# Substitutions in a minibinder against a DUF2188 domain-containing protein

The target is a DUF2188 domain-containing protein.

Target sequence: MSKRTVYYVSPHEKGWQVKKEKGQKPSSVHETKEEAIQEAKRLAKKAELGQVKIQKKDGTFQIEYTYGEDPERYRG

Starting binder sequence: MDEYKRAIRDIVAADGFRRSDDIKKRLVDVALDFAERGGPEGRAIASEIIDAVLDSDSSDDEVRQEVLDLLD

This is the structural model for those sequences.
Amino acid sequence: MSKRTVYYVSPHEKGWQVKKEKGQKPSSVHETKEEAIQEAKRLAKKAELGQVKIQKKDGTFQIEYTYGEDPERYRG
Amino acid sequence: MDEYKRAIRDIVAADGFRRSDDIKKRLVDVALDFAERGGPEGRAIASEIIDAVLDSDSSDDEVRQEVLDLLD
């Protein structure tokens, strides 16, 4: 059974950080939101079932992506 | 390049445009594709569009106008 690997994209002082769920420190830090999302997407795609969650400055959830096996075809 | 701009414009200009989770995902996905394929210019435009789309402080009308301006 596939395990879900989750990466968070959240604001950093000079850009955006990519941090694995339950990680203690960021996996990477990027100057632009676009770059961080691309890196998180790349990392999530390497997992058997990966997810990217984009957060606001206050830590609230904005949007998520799922890569790999997606049983909810109609919902995207 | 123009196909990605056109796709984004069609989404934000559509009747009843609102930033549902699905619409935000679509806009960010097309913008990321634009960034990956459009070089430095594509990355710059995509970054601004993603910022606008994910800005929770702006109304849907403000975001639509801002994105249309960025595509102009």

All structures and binding changes here are computed predictions, not laboratory measurements.

1. Is predicted binding increased, decreased or unchanged by V28I/S47A/I50R? Decreased. The binder gains a methyl group at position 28 in helix 2, while helix 3 loses a hydroxyl at 47 and acquires a long, charged side chain at 50. Neither design docks convincingly, so contacts cannot explain the decline. The starting design remains the template, the best design so far on which each mutant is built.

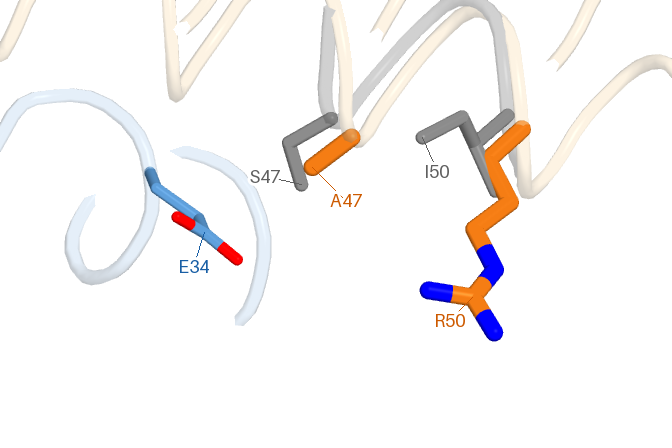
I50R and S47A near target Glu34, with the old binder overlaid on the new pose, old side chains in gray, new ones in orange and target residues in blue. In every panel, a dashed line is a polar contact in that particular model; some don't hold up in repeat predictions, and the text doesn't count them.

2. Is the binder expected to bind worse than the template after D21G/E36F/L54F? Yes, it is. Helix 2 trades two acids for a flexible glycine and an aromatic ring, and another ring replaces Leu54 in helix 3. There is still no reliable complex to interpret, and the template stays.

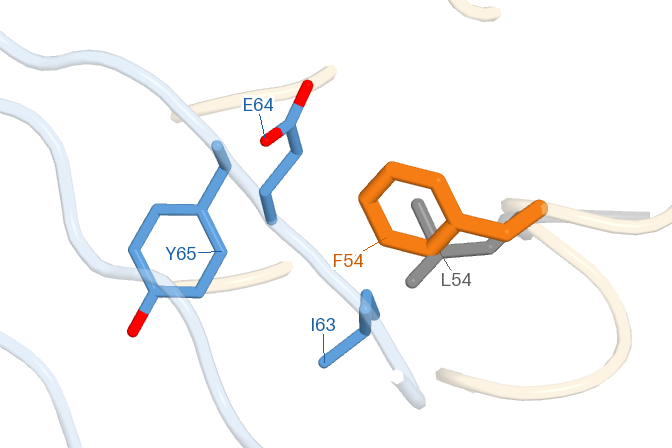
L54F with target Ile63, Glu64 and Tyr65, the old binder overlaid on the new pose.

3. If D29I/E36R/L54R is introduced, does predicted binding go down? Yes, it drops. Removing two acids and adding two arginines makes the binder less negative, but its placement remains uncertain, so the loss cannot be traced to any contact. These substitutions are discarded.

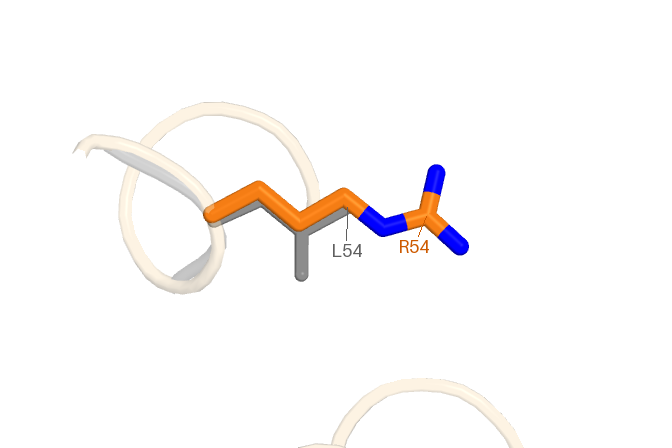
L54R, with the old binder overlaid on the new pose and no target residue close enough to draw.

4. How would binding shift if the binder took on K24M? It is predicted to strengthen greatly. The binder now has a well-defined place on the target, with Met24 in helix 2 brushing target Ile63 and Tyr65. Methionine keeps lysine's reach without its charge, which probably suits this nonpolar patch of strand, although such light contact hardly explains the size of the gain. This mutant becomes the template.

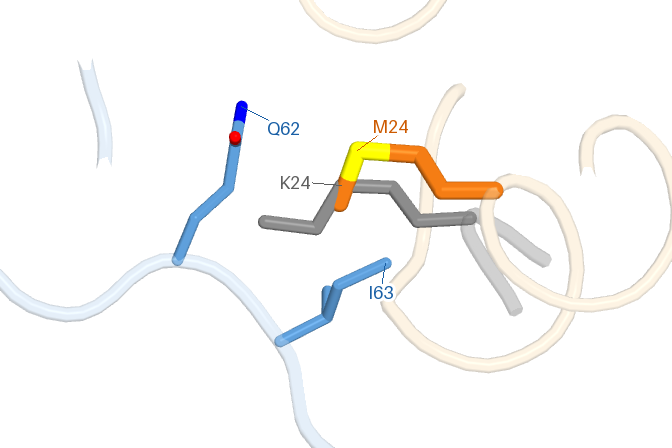
K24M with target Gln62 and Ile63.

5. What is the predicted effect of E36L/R43K/S47A/I50V on binding? Positive. Binder Leu36 rests against target Gln38, which Glu36 only grazed. Lys43 forms salt bridges with target Glu34 and Glu35, where Arg43 merely brushed Glu34. Ala47 sits against target Thr32, whereas Ser47 met Glu34, and Val50 adds target Lys33 to the Glu34 contact made by Ile50. Elsewhere, binder Asp29 gains a hydrogen bond to target Tyr65, binder Ala35 meets target Glu34, and binder Lys25 leaves target Ile63. Closer packing and charge pairing plausibly both help, but no substitution can be credited alone. All four enter the template.

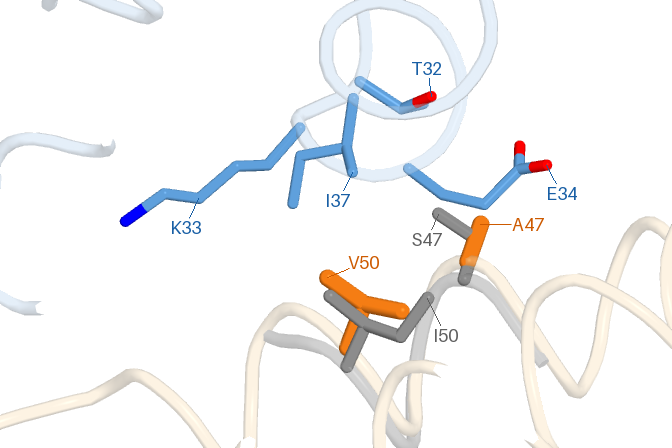
I50V and S47A with target Thr32, Lys33, Glu34 and Ile37.

6. Would the V28Y/D51Y/L54R mutant be a stronger or a weaker candidate for binding? Much weaker, by prediction. In the template, Val28 lies against target Ile37, Asp51 grazes target Lys33, and Leu54 meets target Lys33 and Gln62. The mutant no longer docks reliably. Its Tyr28 may be too bulky, and losing an acid while adding an arginine near target Lys33 may be electrostatically costly. The template is kept.

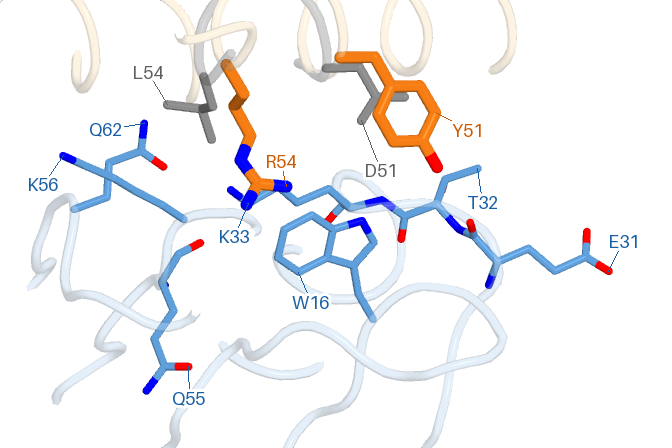
L54R and D51Y overlaid on the template's pose, with target Trp16, Glu31, Thr32, Lys33, Gln55, Lys56 and Gln62.

7. Does D21E/D29T/A46R leave predicted binding increased, decreased or unchanged? Decreased, sharply. The template's Asp21 contacts target Ile63, its Asp29 hydrogen-bonds to target Tyr65, and its Ala46 skims target Glu34. Threonine may fail to reproduce that hydrogen bond, and arginine may crowd the interface despite complementing Glu34 in charge. With no dependable complex for the mutant, both ideas remain inferences. Nothing carries forward.

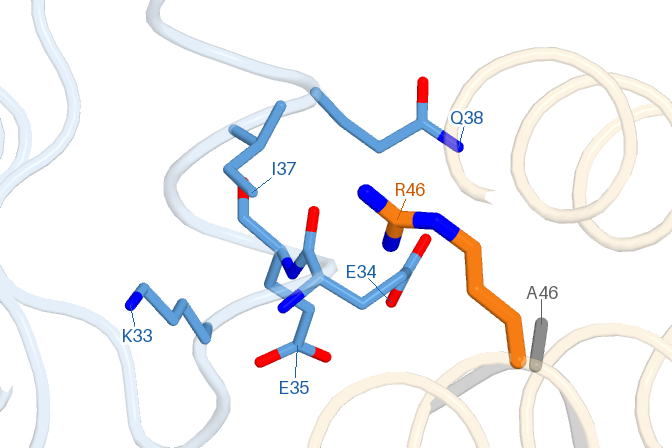
A46R overlaid on the template's pose, with target Lys33, Glu34, Glu35, Ile37 and Gln38.

8. Does L32R/L36K/D51W give a worse predicted binder than the template? Yes, far worse. Binder Leu32 and Leu36 cover target Gln38 in the template, with Leu32 also reaching target Ile37. Placing charges on this nonpolar face probably spoils its fit to the target helix, though the bulky Trp51 near target Lys33 could contribute too. The mutant has no clear binding mode and is set aside.

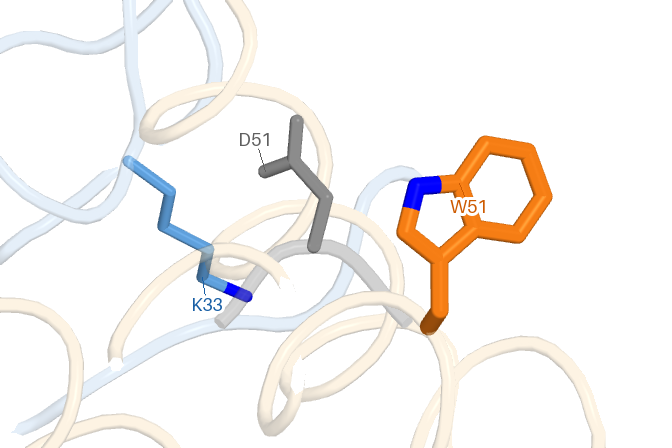
D51W overlaid on the template's pose, with target Lys33.

9. If Y4N/V30A/D72Q is introduced, does predicted binding go down? No, it goes up. These binder positions lie in helix 1, helix 2 and the C-terminal tail, and none touches the target consistently before or after substitution. The contacts therefore do not explain the gain, which may be an indirect effect on the binder's fold. This mutant becomes the template.

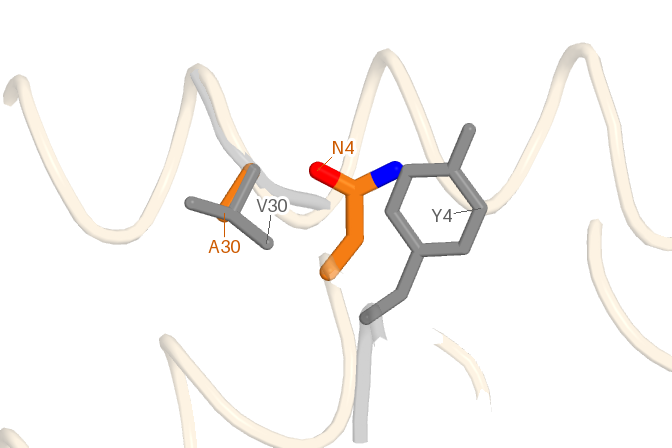
Y4N and V30A, with no target residue close enough to draw.

10. How would binding shift with D29G/A46V/L54I/S56T? It is expected to weaken greatly. The template's Asp29 now forms a salt bridge with target Lys41 as well as bonding to Tyr65, and glycine has no side chain for either role. Branching near the backbone also appears at binder positions 46 (by target Glu34), 54 (against target Lys33 and Gln62) and 56 (in a loop against target Lys56). Glycine and these branched residues are less comfortable in helices, which may help explain why docking becomes uncertain. The template stands.

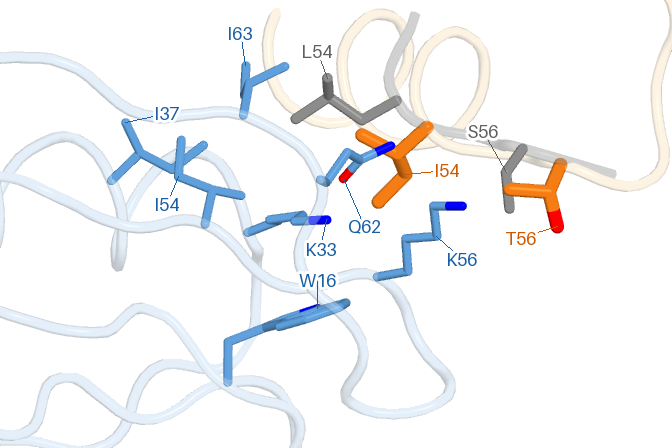
L54I and S56T overlaid on the template's pose, with target Trp16, Lys33, Ile37, Ile54, Lys56, Gln62 and Ile63.

11. What is the predicted effect of D21M/A47Y/V50R on binding, in brief? Strongly negative. Binder Asp21 only skims target Gln62 and Ile63, but Ala47 fits against target Thr32, and Val50 against target Lys33 and Glu34. Tyrosine and arginine probably need more room than this close approach of helix 3 allows. The mutant cannot be placed with confidence and is dropped.

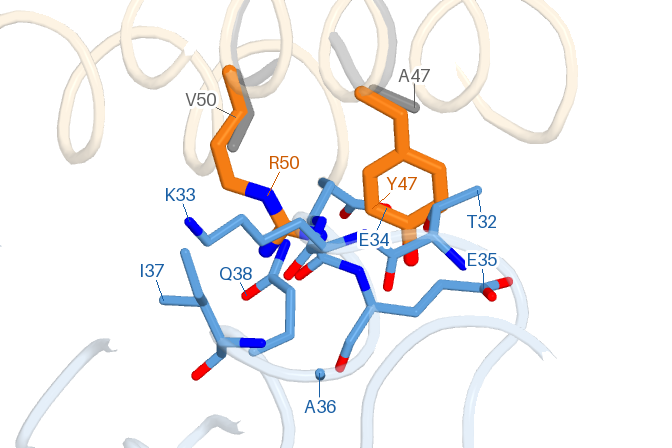
V50R and A47Y overlaid on the template's pose, with target Thr32 through Gln38.

12. Would D15E/M24K/L36E/A47S make a stronger or a weaker candidate for binding? Much weaker, as modelled. Binder Glu15, in a loop, makes no lasting contact, and the other substitutions restore starting residues. Lys24 still meets target Ile63 and Glu36 still meets target Gln38, but charged side chains presumably suit these sites less well. Ser47 shifts from target Thr32 to Glu34. Binder Asp29 loses its hydrogen bond to target Tyr65, and binder Lys43 loses both its bridge to target Glu34 and its packing against Glu35. New contacts from binder Val28 and Leu32 to target Tyr65 and Ile37, respectively, and a salt bridge from binder Asp33 to target Lys41, apparently fail to compensate. The template is unchanged.

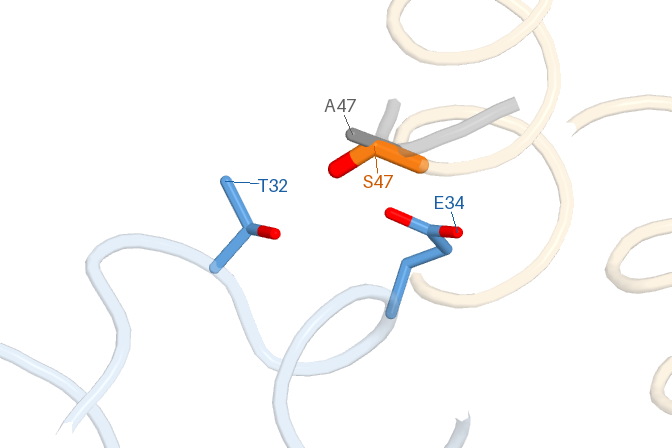
A47S with target Thr32 and Glu34.

13. Is computed binding increased, decreased or unchanged by D22Q/K25N/L32H/L36Q? Greatly decreased. Binder Asp22 only brushes target Gly76, but Lys25 hydrogen-bonds to the backbone of target Glu64 and also engages Tyr65. Binder Leu32 nestles among target Glu34, Gln38 and Lys41, with Leu36 also on Gln38. Shortening the lysine and replacing both leucines with polar residues probably undermines helix 2's hold. No trustworthy complex emerges, and the template stays.

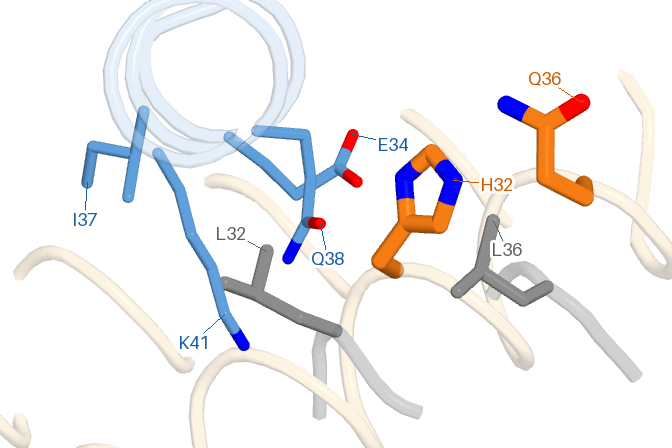
L32H and L36Q with target Glu34, Ile37, Gln38 and Lys41.

14. Is the binder predicted to bind worse than the template after K25E/D29V/L32Y/L36S? Yes, much worse. Along binder helix 2, Glu25 reverses a charge beside target Glu64, Val29 cannot form the salt bridge to target Lys41, Tyr32 adds bulk against the target helix, and Ser36 offers target Gln38 little surface. Any of these could account for the loss of reliable docking, and none is retained.

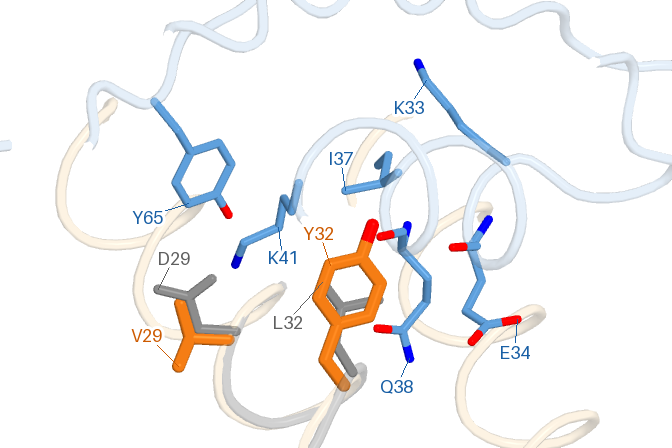
L32Y and D29V overlaid on the template's pose, with target Lys33, Glu34, Ile37, Gln38, Lys41 and Tyr65.

15. If L54A is introduced, does modelled binding go down? Yes, it drops steeply. Binder Leu54 lies against target Lys33 and Gln62 and makes a backbone hydrogen bond to Gln62. Alanine could in principle keep that bond, yet the mutant has no settled placement, so the leucine's nonpolar bulk appears to matter. The template keeps Leu54.

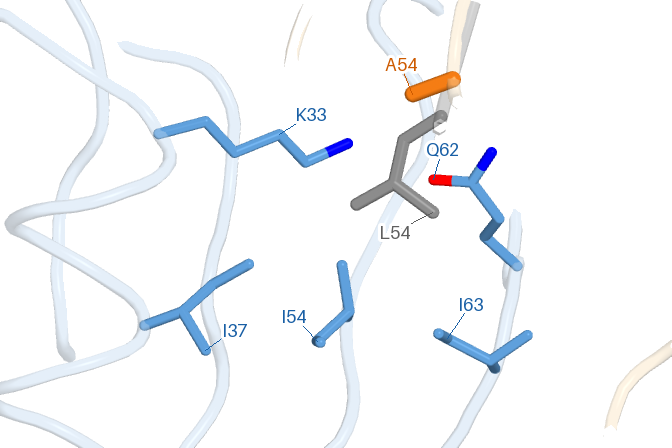
L54A overlaid on the template's pose, with target Lys33, Ile37, Ile54, Gln62 and Ile63.

16. How would binding shift if the binder took on A47L? It is predicted to weaken greatly. Binder Ala47 sits against target Thr32, and with leucine there the docking becomes unreliable. Both residues are nonpolar and favor helices, so size is the likely cause, consistent with the poor showing of the mutant carrying Tyr47. The template keeps Ala47.

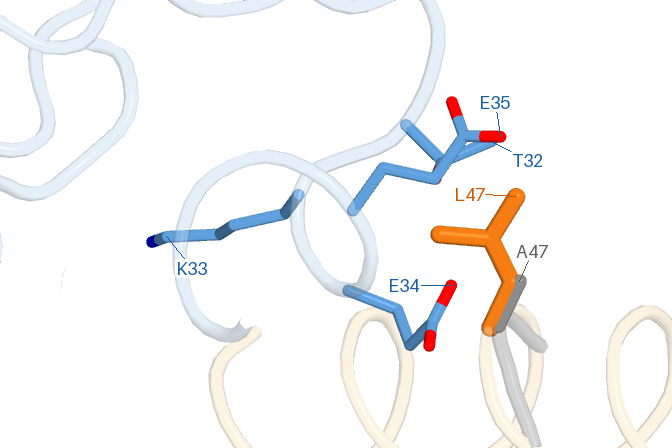
A47L overlaid on the template's pose, with target Thr32, Lys33, Glu34 and Glu35.

The best design overall is mutant 9, which carries Y4N/K24M/V30A/E36L/R43K/S47A/I50V/D72Q and is predicted to bind far better than the starting design.

Final binder sequence: MDENKRAIRDIVAADGFRRSDDIMKRLVDAALDFALRGGPEGKAIAAEIVDAVLDSDSSDDEVRQEVLDLLQ

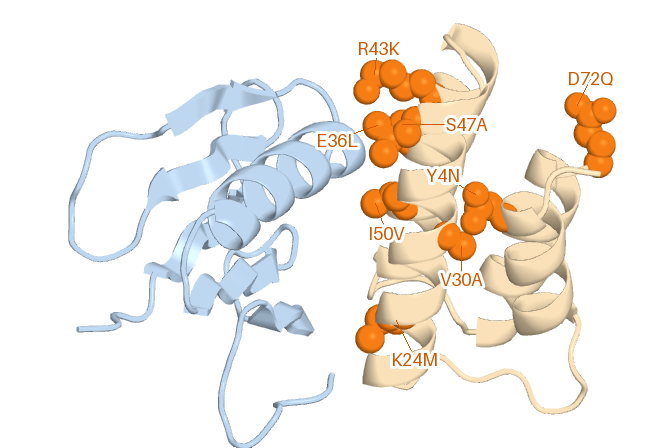
The whole final complex, with the target in pale blue, the binder in pale orange and side chains that differ from the start as orange spheres.

The predictions favor a binder that presents helices 2 and 3 to the target's Lys33–Lys41 helix and Gln62–Tyr65 strand. Single substitutions give the clearest preferences: methionine over lysine at 24 beside target Ile63, alanine over leucine at 47 against target Thr32, and leucine over alanine at 54 against target Lys33 and Gln62.

The remaining preferences rest on grouped substitutions and are less certain. On the binder, they favor compact Val28 and Val50 and nonpolar Leu32 and Leu36 along the target helix. They also favor Lys25 reaching the backbone of target Glu64, Asp29 pairing with target Lys41 and Tyr65, and Lys43 bridging target Glu34 and Glu35, while binder Ser56 rests against target Lys56. The predictions argue against bulky residues at binder positions 28, 47 and 50, polar or charged replacements for the interface leucines, trimming Leu54, and removing the charges at 25 and 29.